Antibody design against a HemS/ChuX domain protein

An isoleucine on one strand of the target sits at the centre of this site, offering its backbone for hydrogen bonds and its side chain for hydrophobic contact. The target is a haemin-degrading HemS/ChuX domain-containing protein from the TACK group, and the binder is an antibody Fv. All structures and binding outcomes here are computed, not measured.

Target sequence: MLFDLLSDIVANDDVLLIVKNNGATSETRSNSLSIRQKEKWITIGDNDGPAHMHVNSEKIKSAEFVQEVKPERTSFSVQFFDDNKERVLAAFFTKMYDDSKKLIPARKNAYDELKQKFSSKIKF

Starting design: VH: EVQLVESGGGLVQPGGSLRLSCAASGFDLRKHHIHWVRQAPGKGLEWVAYINAKDGSTSYADSVKGRFTISADTSKNTAYLQMNSLRAEDTAVYYCARGMIRRRGNTLIYYDNVLDYWGQGTLVTVSS VL: DIQMTQSPSSLSASVGDRVTITCRASQSIGSQLAWYQQKPGKAPKLLIYSASTLQSGVPSRFSGSRSGTDFTLTISSLQPEDFATYYCQQDYSDTVTFGQGTKVEIK

Here is the predicted structure of the unmutated complex.
């Protein structure tokens, strides 16, 4: 389930995959990234490419589709949590709005189709 | 058209050696894991080894470690299985197969150990 | 190594029957399980990957499911061309393993 979810997320362009700790934030754009799994490790991006990440599937216990309403926009993300409910990884869908600040139907549909396929809250 | 063609099988005495070839066509060997899987007469499938021809990494079943070597020549789009110190229990049809890659949009999803295309097999008989 | 235990080892069924084959992994492998069909004298053919995803060109009467480390291949209405041996295979580890096989014979 986790691998399938991450694969479907990464297959969408203009998703920012975010890993953050107290000292740094890394944001990797999904465009043209590959994905594979070997045992517990899910690798997004080619090891010899300009960027890649290794996700420890044993440390990810749940995921949630999160829509946060803000004054100018709604953010659309899928957030991944460990067994302490701490966020390990997030996937933020960007380019959800056009130049006129209107929600792009195709982008919203892509997000909603994933949520319908995997449920808004997922345990692994 | 994706094809894998094995060759090099035959009759060999215990302790002998053979080299099997797996000629690939219709795809680039460097993009896929290449596997060898064997099947003794009347028995089930037994995985033998794989190679990632891009970086040269390999993995072997315990039953063949130290005796068999998988390799690849990307210029010939061909993988090889060098079999040394052969035993009667190595008698089998040897298949080569490739690891699957699925494309979704611009994303490649690697199923390195899912075997979507197989060759016809080549028979190796180890008998005195 | 991850041991794949397949059952039954053989079965006989009539055309039109629902056939169920079970495979159990000796440890968690997530959904990293594939099913193959092999007819006598032929190479195996991929049917299902990721436990439940049908390979292109495979008839919809084939389906796969997972419950924990237990995996099931189902043929909803057995056809004469389904007479074959079926193998499960974990694709989780760098040391790949197959189940022992299930021979499906038509009465």
């Amino acid at each position: 389930m986790l691998f399938d979810l991450l694969s479907d997320i990464v297959a969408n362009d203009d998703v920012l995959l975010i890993v953050k700790n107290n000292g740094a934030t890394s944001e990797t754009r999904s465009n043209s990234l590959s994905i594979r799994q070997k045992e517990k490790w899910i690798t997004i991006g080619d090891n010899d490419g300009p960027a890649h990440m290794h996700v420890n599937s044993e440390k990810i216990k749940s995921a949630e589709f999160v829509q946060e309403v803000k004054p100018e926009r709604t953010s659309f993300s899928v957030q991944f949590f460990d067994d302490n409910k701490e966020r390990v990884l997030a996937a933020f869908f960007t380019k959800m709005y056009d130049d006129s600040k209107k929600l792009i139907p195709a982008r919203k549909n892509a997000y909603d189709e994933l949520k319908q396929k995997f449920s808004s809250k997922i345990k692994f | 058209e994706v094809q894998l063609v094995e060759s090099g099988g035959g009759l060999v005495q215990p302790g002998g050696s053979l080299r099997l070839s797996c000629a690939a066509s219709g795809f680039d060997l460097r993009k896929h894991h290449i596997h060898w899987v064997r099947q003794a007469p009347g028995k089930g499938l037994e995985w033998v080894a794989y190679i990632n021809a891009k970086d040269g990494s390999t993995s072997y079943a315990d039953s063949v470690k130290g005796r068999f070597t998988i390799s690849a020549d990307t210029s010939k789009n061909t993988a090889y299985l060098q079999m040394n110190s052969l035993r009667a229990e190595d008698t089998a049809v040897y298949y080569c197969a490739r690891g699957m890659i699925r494309r979704r949009g611009n994303t490649l999803i690697y199923y390195d150990n899912v075997l979507d295309y197989w060759g016809q097999g080549t028979l190796v008989t180890v008998s005195s | 190594d991850i041991q794949m235990t397949q059952s039954p080892s053989s079965l006989s069924a009539s055309v039109g029957d629902r056939v169920t084959i079970t495979c159990r992994a000796s440890q968690s492998i997530g959904s990293q399980l594939a099913w193959y069909q092999q007819k006598p004298g032929k190479a195996p053919k991929l049917l299902i990957y990721s436990a439940s995803t049908l390979q292109s060109g495979v008839p919809s009467r084939f389906s796969g499911s997972r419950s924990g480390t237990d995996f099931t291949l189902t043929i909803s209405s057995l056809q004469p061309e389904d007479f074959a041996t079926y193998y499960c295979q974990q694709d989780y580890s760098d040391t790949v393993t197959f189940g022992q096989g299930t021979k499906v014979e038509i009465k």

Antibody residues carry H: (heavy chain) or L: (light chain), and target residues have no prefix. Numbering is sequential along each chain.

At the start, CDR-H3 runs alongside the target strand, with H:L108 and H:Y110 hydrogen-bonded to I35, backbone to backbone. H:I109 and H:Y111 rest against the helix residue F3, while H:T107 bonds to the backbones of V10 and L33. CDR-L3 meets K38 and E39. Salt bridges join H:R104 to D8, H:D112 to R36, H:K54 to D48 and L:D94 to K38.

Step 1. Combining H:L108Y, H:I109L, H:Y110H and L:S93T is predicted to weaken binding greatly. The three CDR-H3 positions supply both backbone bonds to I35 and side-chain contact with F3, S34, I35 and R36, while L:S93 hydrogen-bonds to E39. The variant has no reliable placement on the target. Reshaping three consecutive residues may upset the strand pairing, but no single substitution can be blamed.

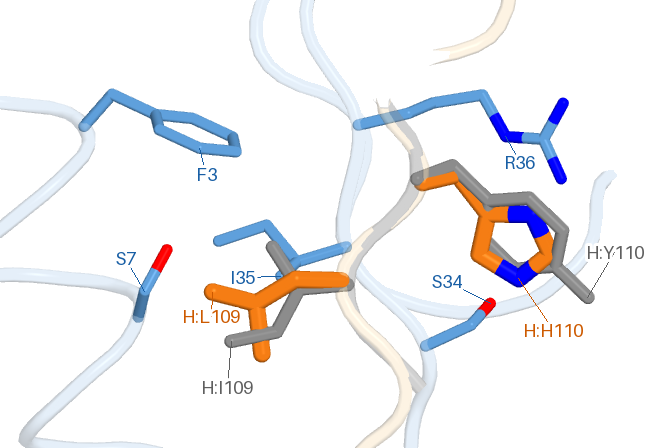
H:Y110H and H:I109L, with old side chains gray, new ones orange, and target F3, S7, S34, I35 and R36 blue. Each close-up shows one of several predicted models, with close polar atoms joined by dashes; the text follows the consensus of the predictions, so the two can differ.

Step 2. The variant carries H:I109L, H:Y110K, L:S50D and L:D94V, and the computed verdict is strongly destabilizing for binding. No trustworthy complex emerges. Valine cannot keep the salt bridge from L:D94 to K38, and aspartate at L:50, in CDR-L2, brings negative charge near D4. Either could add to a disturbance in CDR-H3.

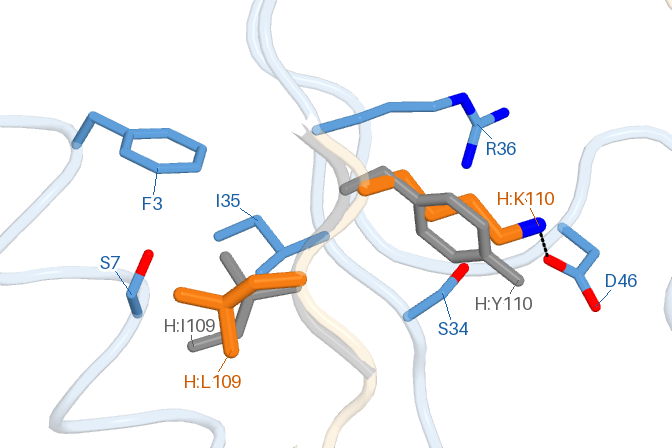
H:Y110K and H:I109L beside target F3, S7, S34, I35, R36 and D46.

Step 3. The variant with H:R104N, H:Y110K, H:Y111G and H:D112Q is predicted to bind far less avidly than the running best. It removes the charges that pair with D8 and R36, along with the rings lying against S34, R36 and F3. Its position on the target is uncertain, plausibly because so many anchors go at once.

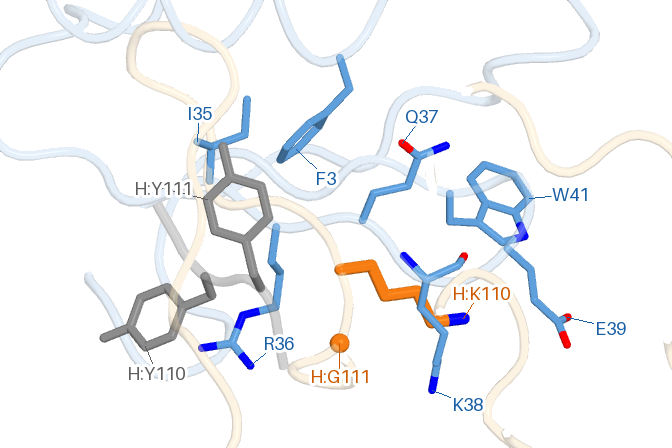
H:Y110K and H:Y111G laid onto the earlier design's pose, with target F3, the I35 to E39 stretch and W41.

Step 4. The pair H:Y110Q and H:Y111M is evaluated as highly detrimental to predicted binding. Flexible chains replace the tyrosine over S34 and R36 and the tyrosine against F3, and the antibody no longer docks convincingly. Broad, rigid rings may suit these surfaces better, though the two effects cannot be separated.

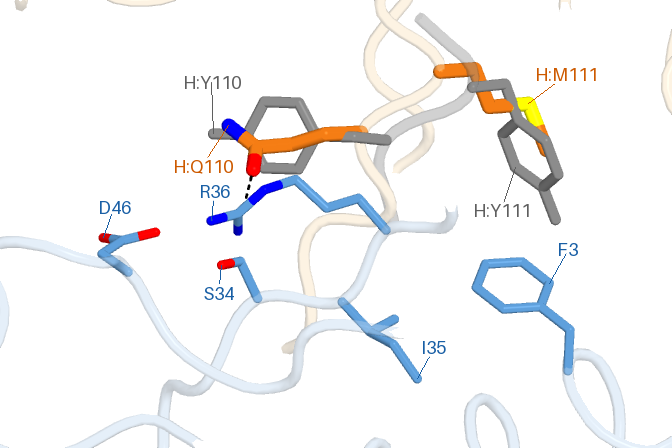
H:Y110Q and H:Y111M near target F3, S34, I35, R36 and D46.

Step 5. With H:I109L and H:Y110T, the design is expected to bind much less tightly than the running best. Leucine shifts the branch point of the side chain facing F3 and I35, and threonine is probably too short to cover S34 and R36 as tyrosine does. The resulting model is too uncertain to show which matters more.

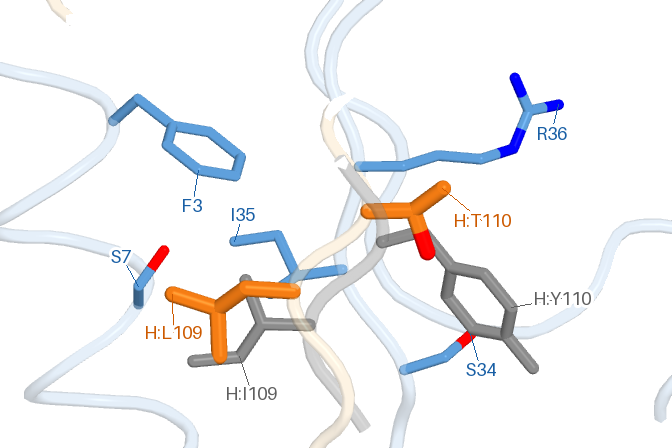
H:Y110T and H:I109L with target F3, S7, S34, I35 and R36.

Step 6. L:G30E leaves predicted binding essentially unchanged. The CDR-L1 glycine has no steady contact, whereas glutamate hydrogen-bonds to Q37 and S57, and H:I109 gains contact with S7. The new bonds may only repay the cost of taking a carboxylate out of water. The starting design remains the running best.

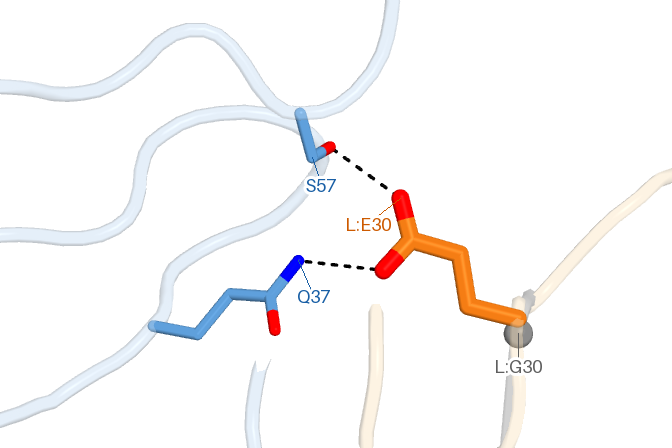
L:G30E with target Q37 and S57.

Step 7. The substitution is L:S50I, and the computed verdict is destabilizing for binding. Serine and isoleucine both just graze D4, so the contacts do not explain the loss. A hydrophobic group may be poorly suited to this spot beside an acid.

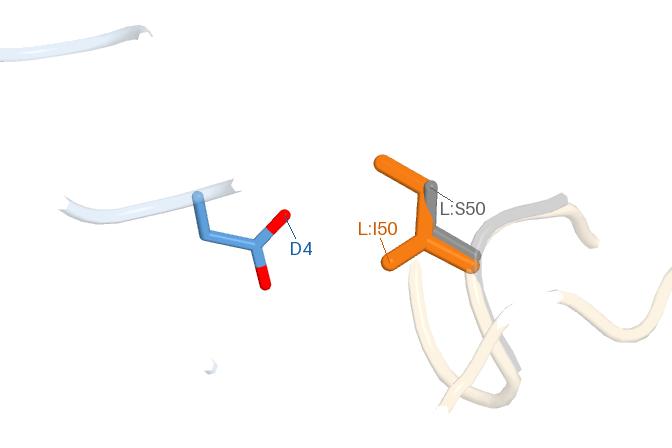
L:S50I next to target D4.

Step 8. The variant with H:K54R, H:Y110G, L:S93Y and L:D94Y is predicted to bind far less avidly than the running best. Arginine could in principle still pair with D48, but glycine strips away the ring over S34 and R36. In CDR-L3, bulky tyrosines replace the small polar partners of E39 and K38. No dependable binding mode is found, and the cause may lie in either chain.

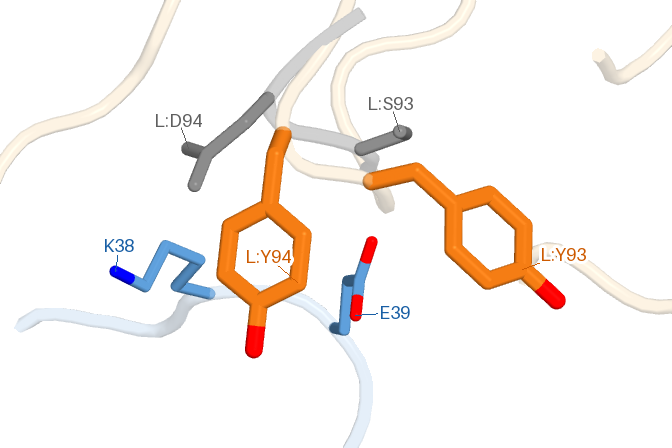
L:D94Y and L:S93Y laid onto the earlier design's pose, with target K38 and E39.

Step 9. H:Y110K, on its own, is evaluated as detrimental to predicted binding. Lysine keeps the backbone bond to I35 and the contacts with S34 and R36, and even adds a salt bridge to D46. However, H:T107 loses its bond to the L33 backbone. The new ion pair apparently does not make up for the ring, perhaps because lysine also brings positive charge beside R36. The milder loss here suggests that the accompanying substitutions contribute in steps 2 and 3.

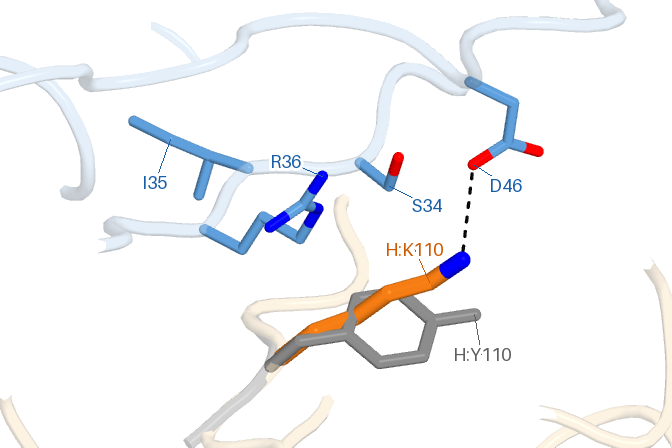
H:Y110K among target S34, I35, R36 and D46.

Step 10. With H:L108I and L:D94M, the design is expected to bind about as well as the running best. Isoleucine retains the I35 bond, which needs only the backbone. Methionine gives up the K38 salt bridge but still lies against that lysine, and its backbone bonds to E39. Elsewhere, H:N106 meets S32, H:I109 meets S7, and H:R104 is no longer close to the like charge of K117. Gains and losses may cancel, and neither substitution is kept.

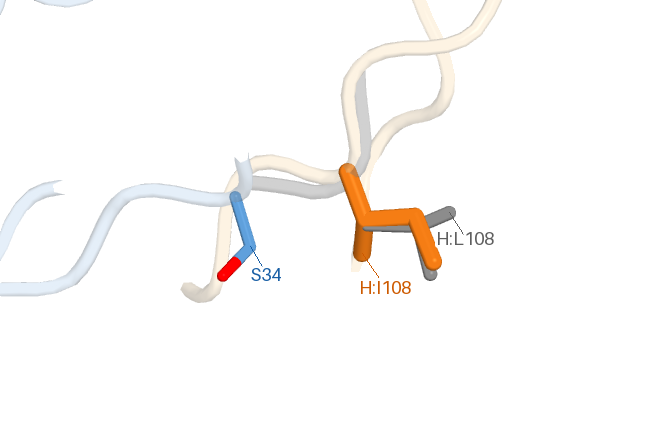
H:L108I beside target S34.

Step 11. Together, L:Y92E and L:D94G are predicted to weaken binding sharply. L:Y92 lies against E39 and pairs with its backbone, so glutamate there would put two acids side by side. Glycine removes the side chain that meets K38 and may loosen CDR-L3. These remain inferences, since the variant finds no clear seat on the target.

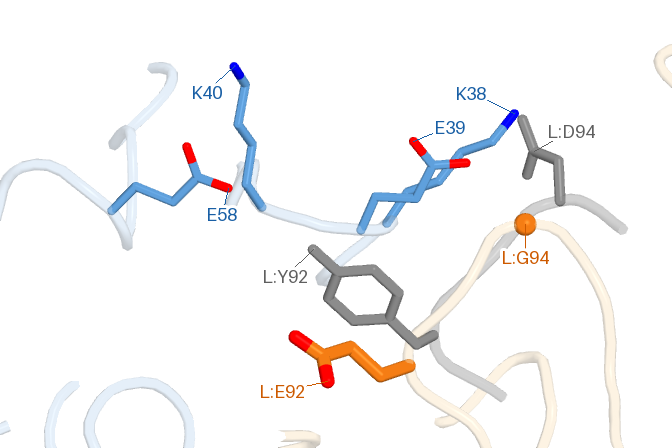
L:Y92E and L:D94G with target K38, E39, K40 and E58.

Step 12. This variant pairs H:Y110F with L:Y92V, and the computed verdict is strongly destabilizing for binding. Phenylalanine keeps a ring for S34 and R36 and lacks only the hydroxyl, while valine removes the ring beside E39. The latter is the larger chemical change, but without a credible complex or separate tests, the hydroxyl cannot be assumed dispensable.

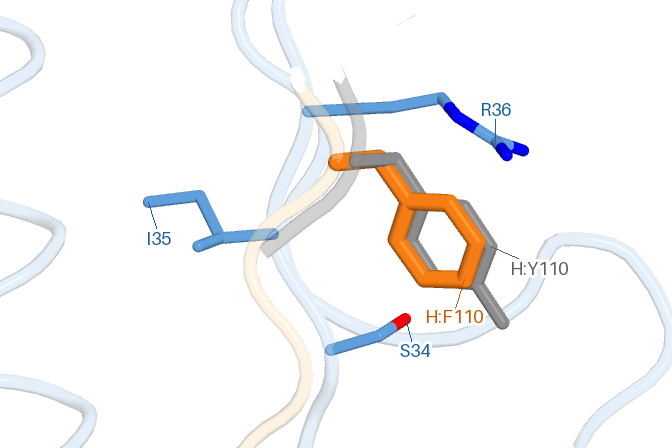
H:Y110F with target S34, I35 and R36.

Step 13. The variant with L:G30E and L:V96S is predicted to bind more avidly than the running best. As in step 6, glutamate bonds to Q37 and S57 and H:I109 reaches S7, though here H:R104 loses contact with A11. Because L:G30E alone is neutral, the gain points to L:V96S, at least in this pairing. Neither valine nor serine steadily touches the target, so any effect is presumably indirect, perhaps through the shape of CDR-L3. Both substitutions are carried forward.

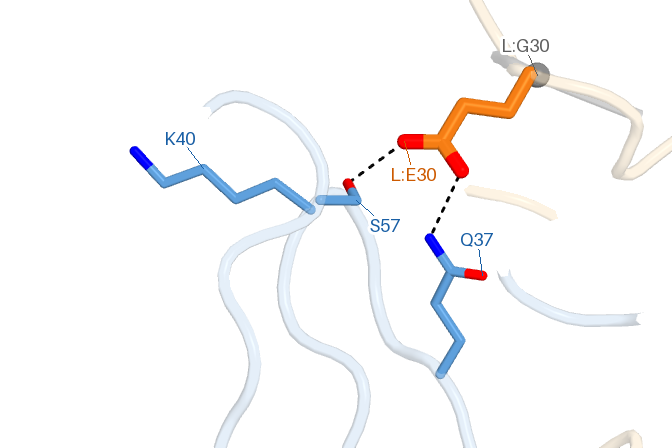
L:G30E with target Q37, K40 and S57.

Step 14. H:R104K is evaluated as beneficial to predicted binding. Lysine keeps the salt bridge to D8 and restores contact with A11, although it too sits near the positive K117. Its slimmer end may fit this helix surface better than the broad guanidinium of arginine. The variant becomes the running best.

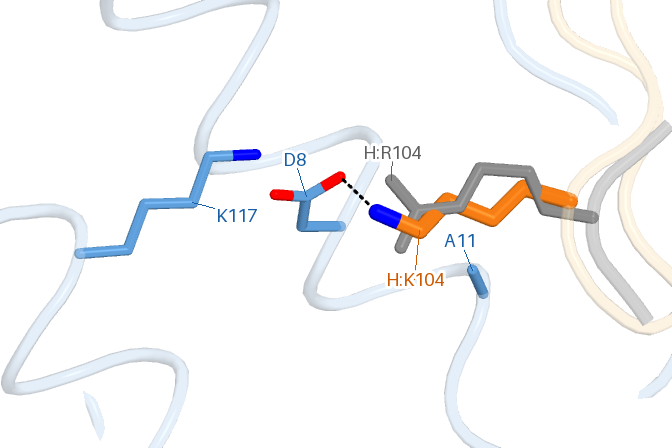
H:R104K with target D8, A11 and K117.

Step 15. With H:H33E and L:S31Y, the design is expected to bind much less tightly than the running best. H:H33, in CDR-H1, has no steady target contact, and L:S31 only brushes M1. The variant cannot be placed with confidence, and these sparse contacts do not explain why.

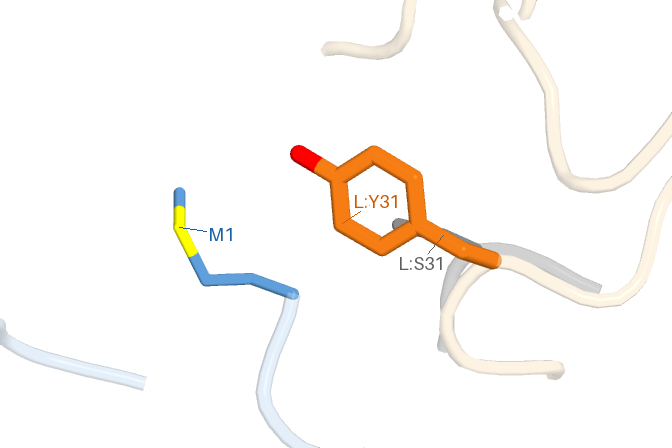
L:S31Y laid onto the earlier design's pose, near target M1.

Step 16. L:Y92N weakens predicted binding. In the running best, the tyrosine pairs with the E39 backbone, lies against E39 and hydrogen-bonds to the K40 backbone. Asparagine retains only the first of these. The size and reach of tyrosine therefore seem to matter, consistent with the losses in steps 11 and 12.

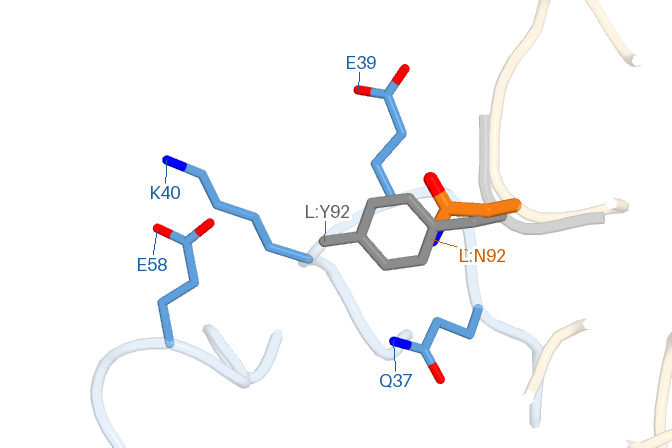
L:Y92N with target Q37, E39, K40 and E58.

Step 17. The substitutions are H:K31D, H:I101V, L:S31Y and L:Q32L, and the computed verdict is stabilizing for binding. Tyrosine at L:31 turns a glancing contact with M1 into a firm one. Leucine at L:32 settles against Q37, where glutamine only skims F3 and Q37. Neither heavy-chain position steadily touches the target, and H:K54 loses its salt bridge to D48. Closer CDR-L1 packing is a plausible cause, though no substitution is isolated. The presence of L:S31Y here casts suspicion on H:H33E in step 15. All four are kept.

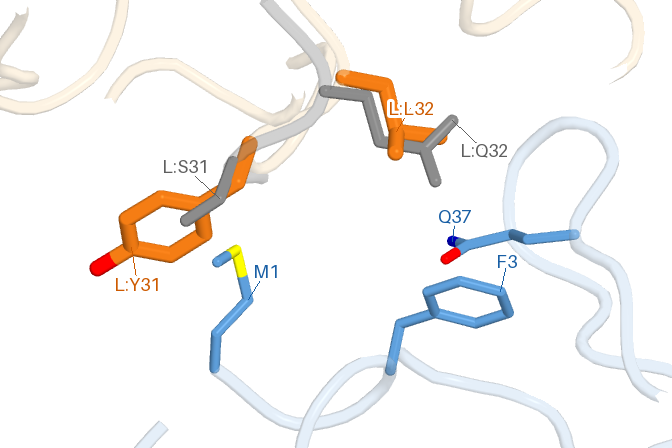
L:Q32L and L:S31Y with target M1, F3 and Q37.

The best design overall comes from step 17 and carries H:K31D, H:I101V, H:R104K, L:G30E, L:S31Y, L:Q32L and L:V96S. It is predicted to bind far better than the start, with moderate confidence in the modelled interface.

Final design: VH: EVQLVESGGGLVQPGGSLRLSCAASGFDLRDHHIHWVRQAPGKGLEWVAYINAKDGSTSYADSVKGRFTISADTSKNTAYLQMNSLRAEDTAVYYCARGMVRRKGNTLIYYDNVLDYWGQGTLVTVSS VL: DIQMTQSPSSLSASVGDRVTITCRASQSIEYLLAWYQQKPGKAPKLLIYSASTLQSGVPSRFSGSRSGTDFTLTISSLQPEDFATYYCQQDYSDTSTFGQGTKVEIK

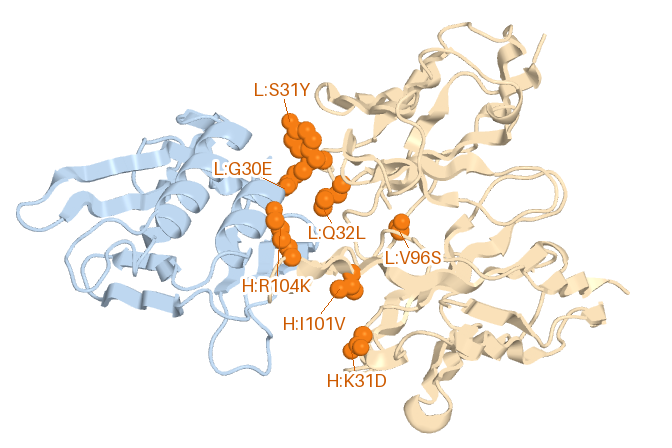
The final complex, with the target pale blue, the binder pale orange and side chains that differ from the start as orange spheres.

The predictions favor a binder that pairs its backbone with I35 through H:108 and H:110, and with E39 through L:92. Tyrosine is the best-supported side chain at both H:110, over S34 and R36, and L:92, against E39. Every improved design also keeps H:I109 and H:Y111 against F3, H:T107 by V10 and L33, and H:D112 opposite R36, though none of these is tested alone. Lysine is preferred to arginine at H:104, facing D8 and A11. In their tested combinations, the predictions also favor glutamate by Q37 and S57, tyrosine on M1, leucine on Q37 and serine at L:96.

The salt bridges to K38 and D48 appear negotiable, and an added polar bond does not guarantee a gain. The predictions argue against trading H:Y110 for lysine, shrinking L:Y92, placing isoleucine beside D4, or changing several central CDR-H3 residues at once.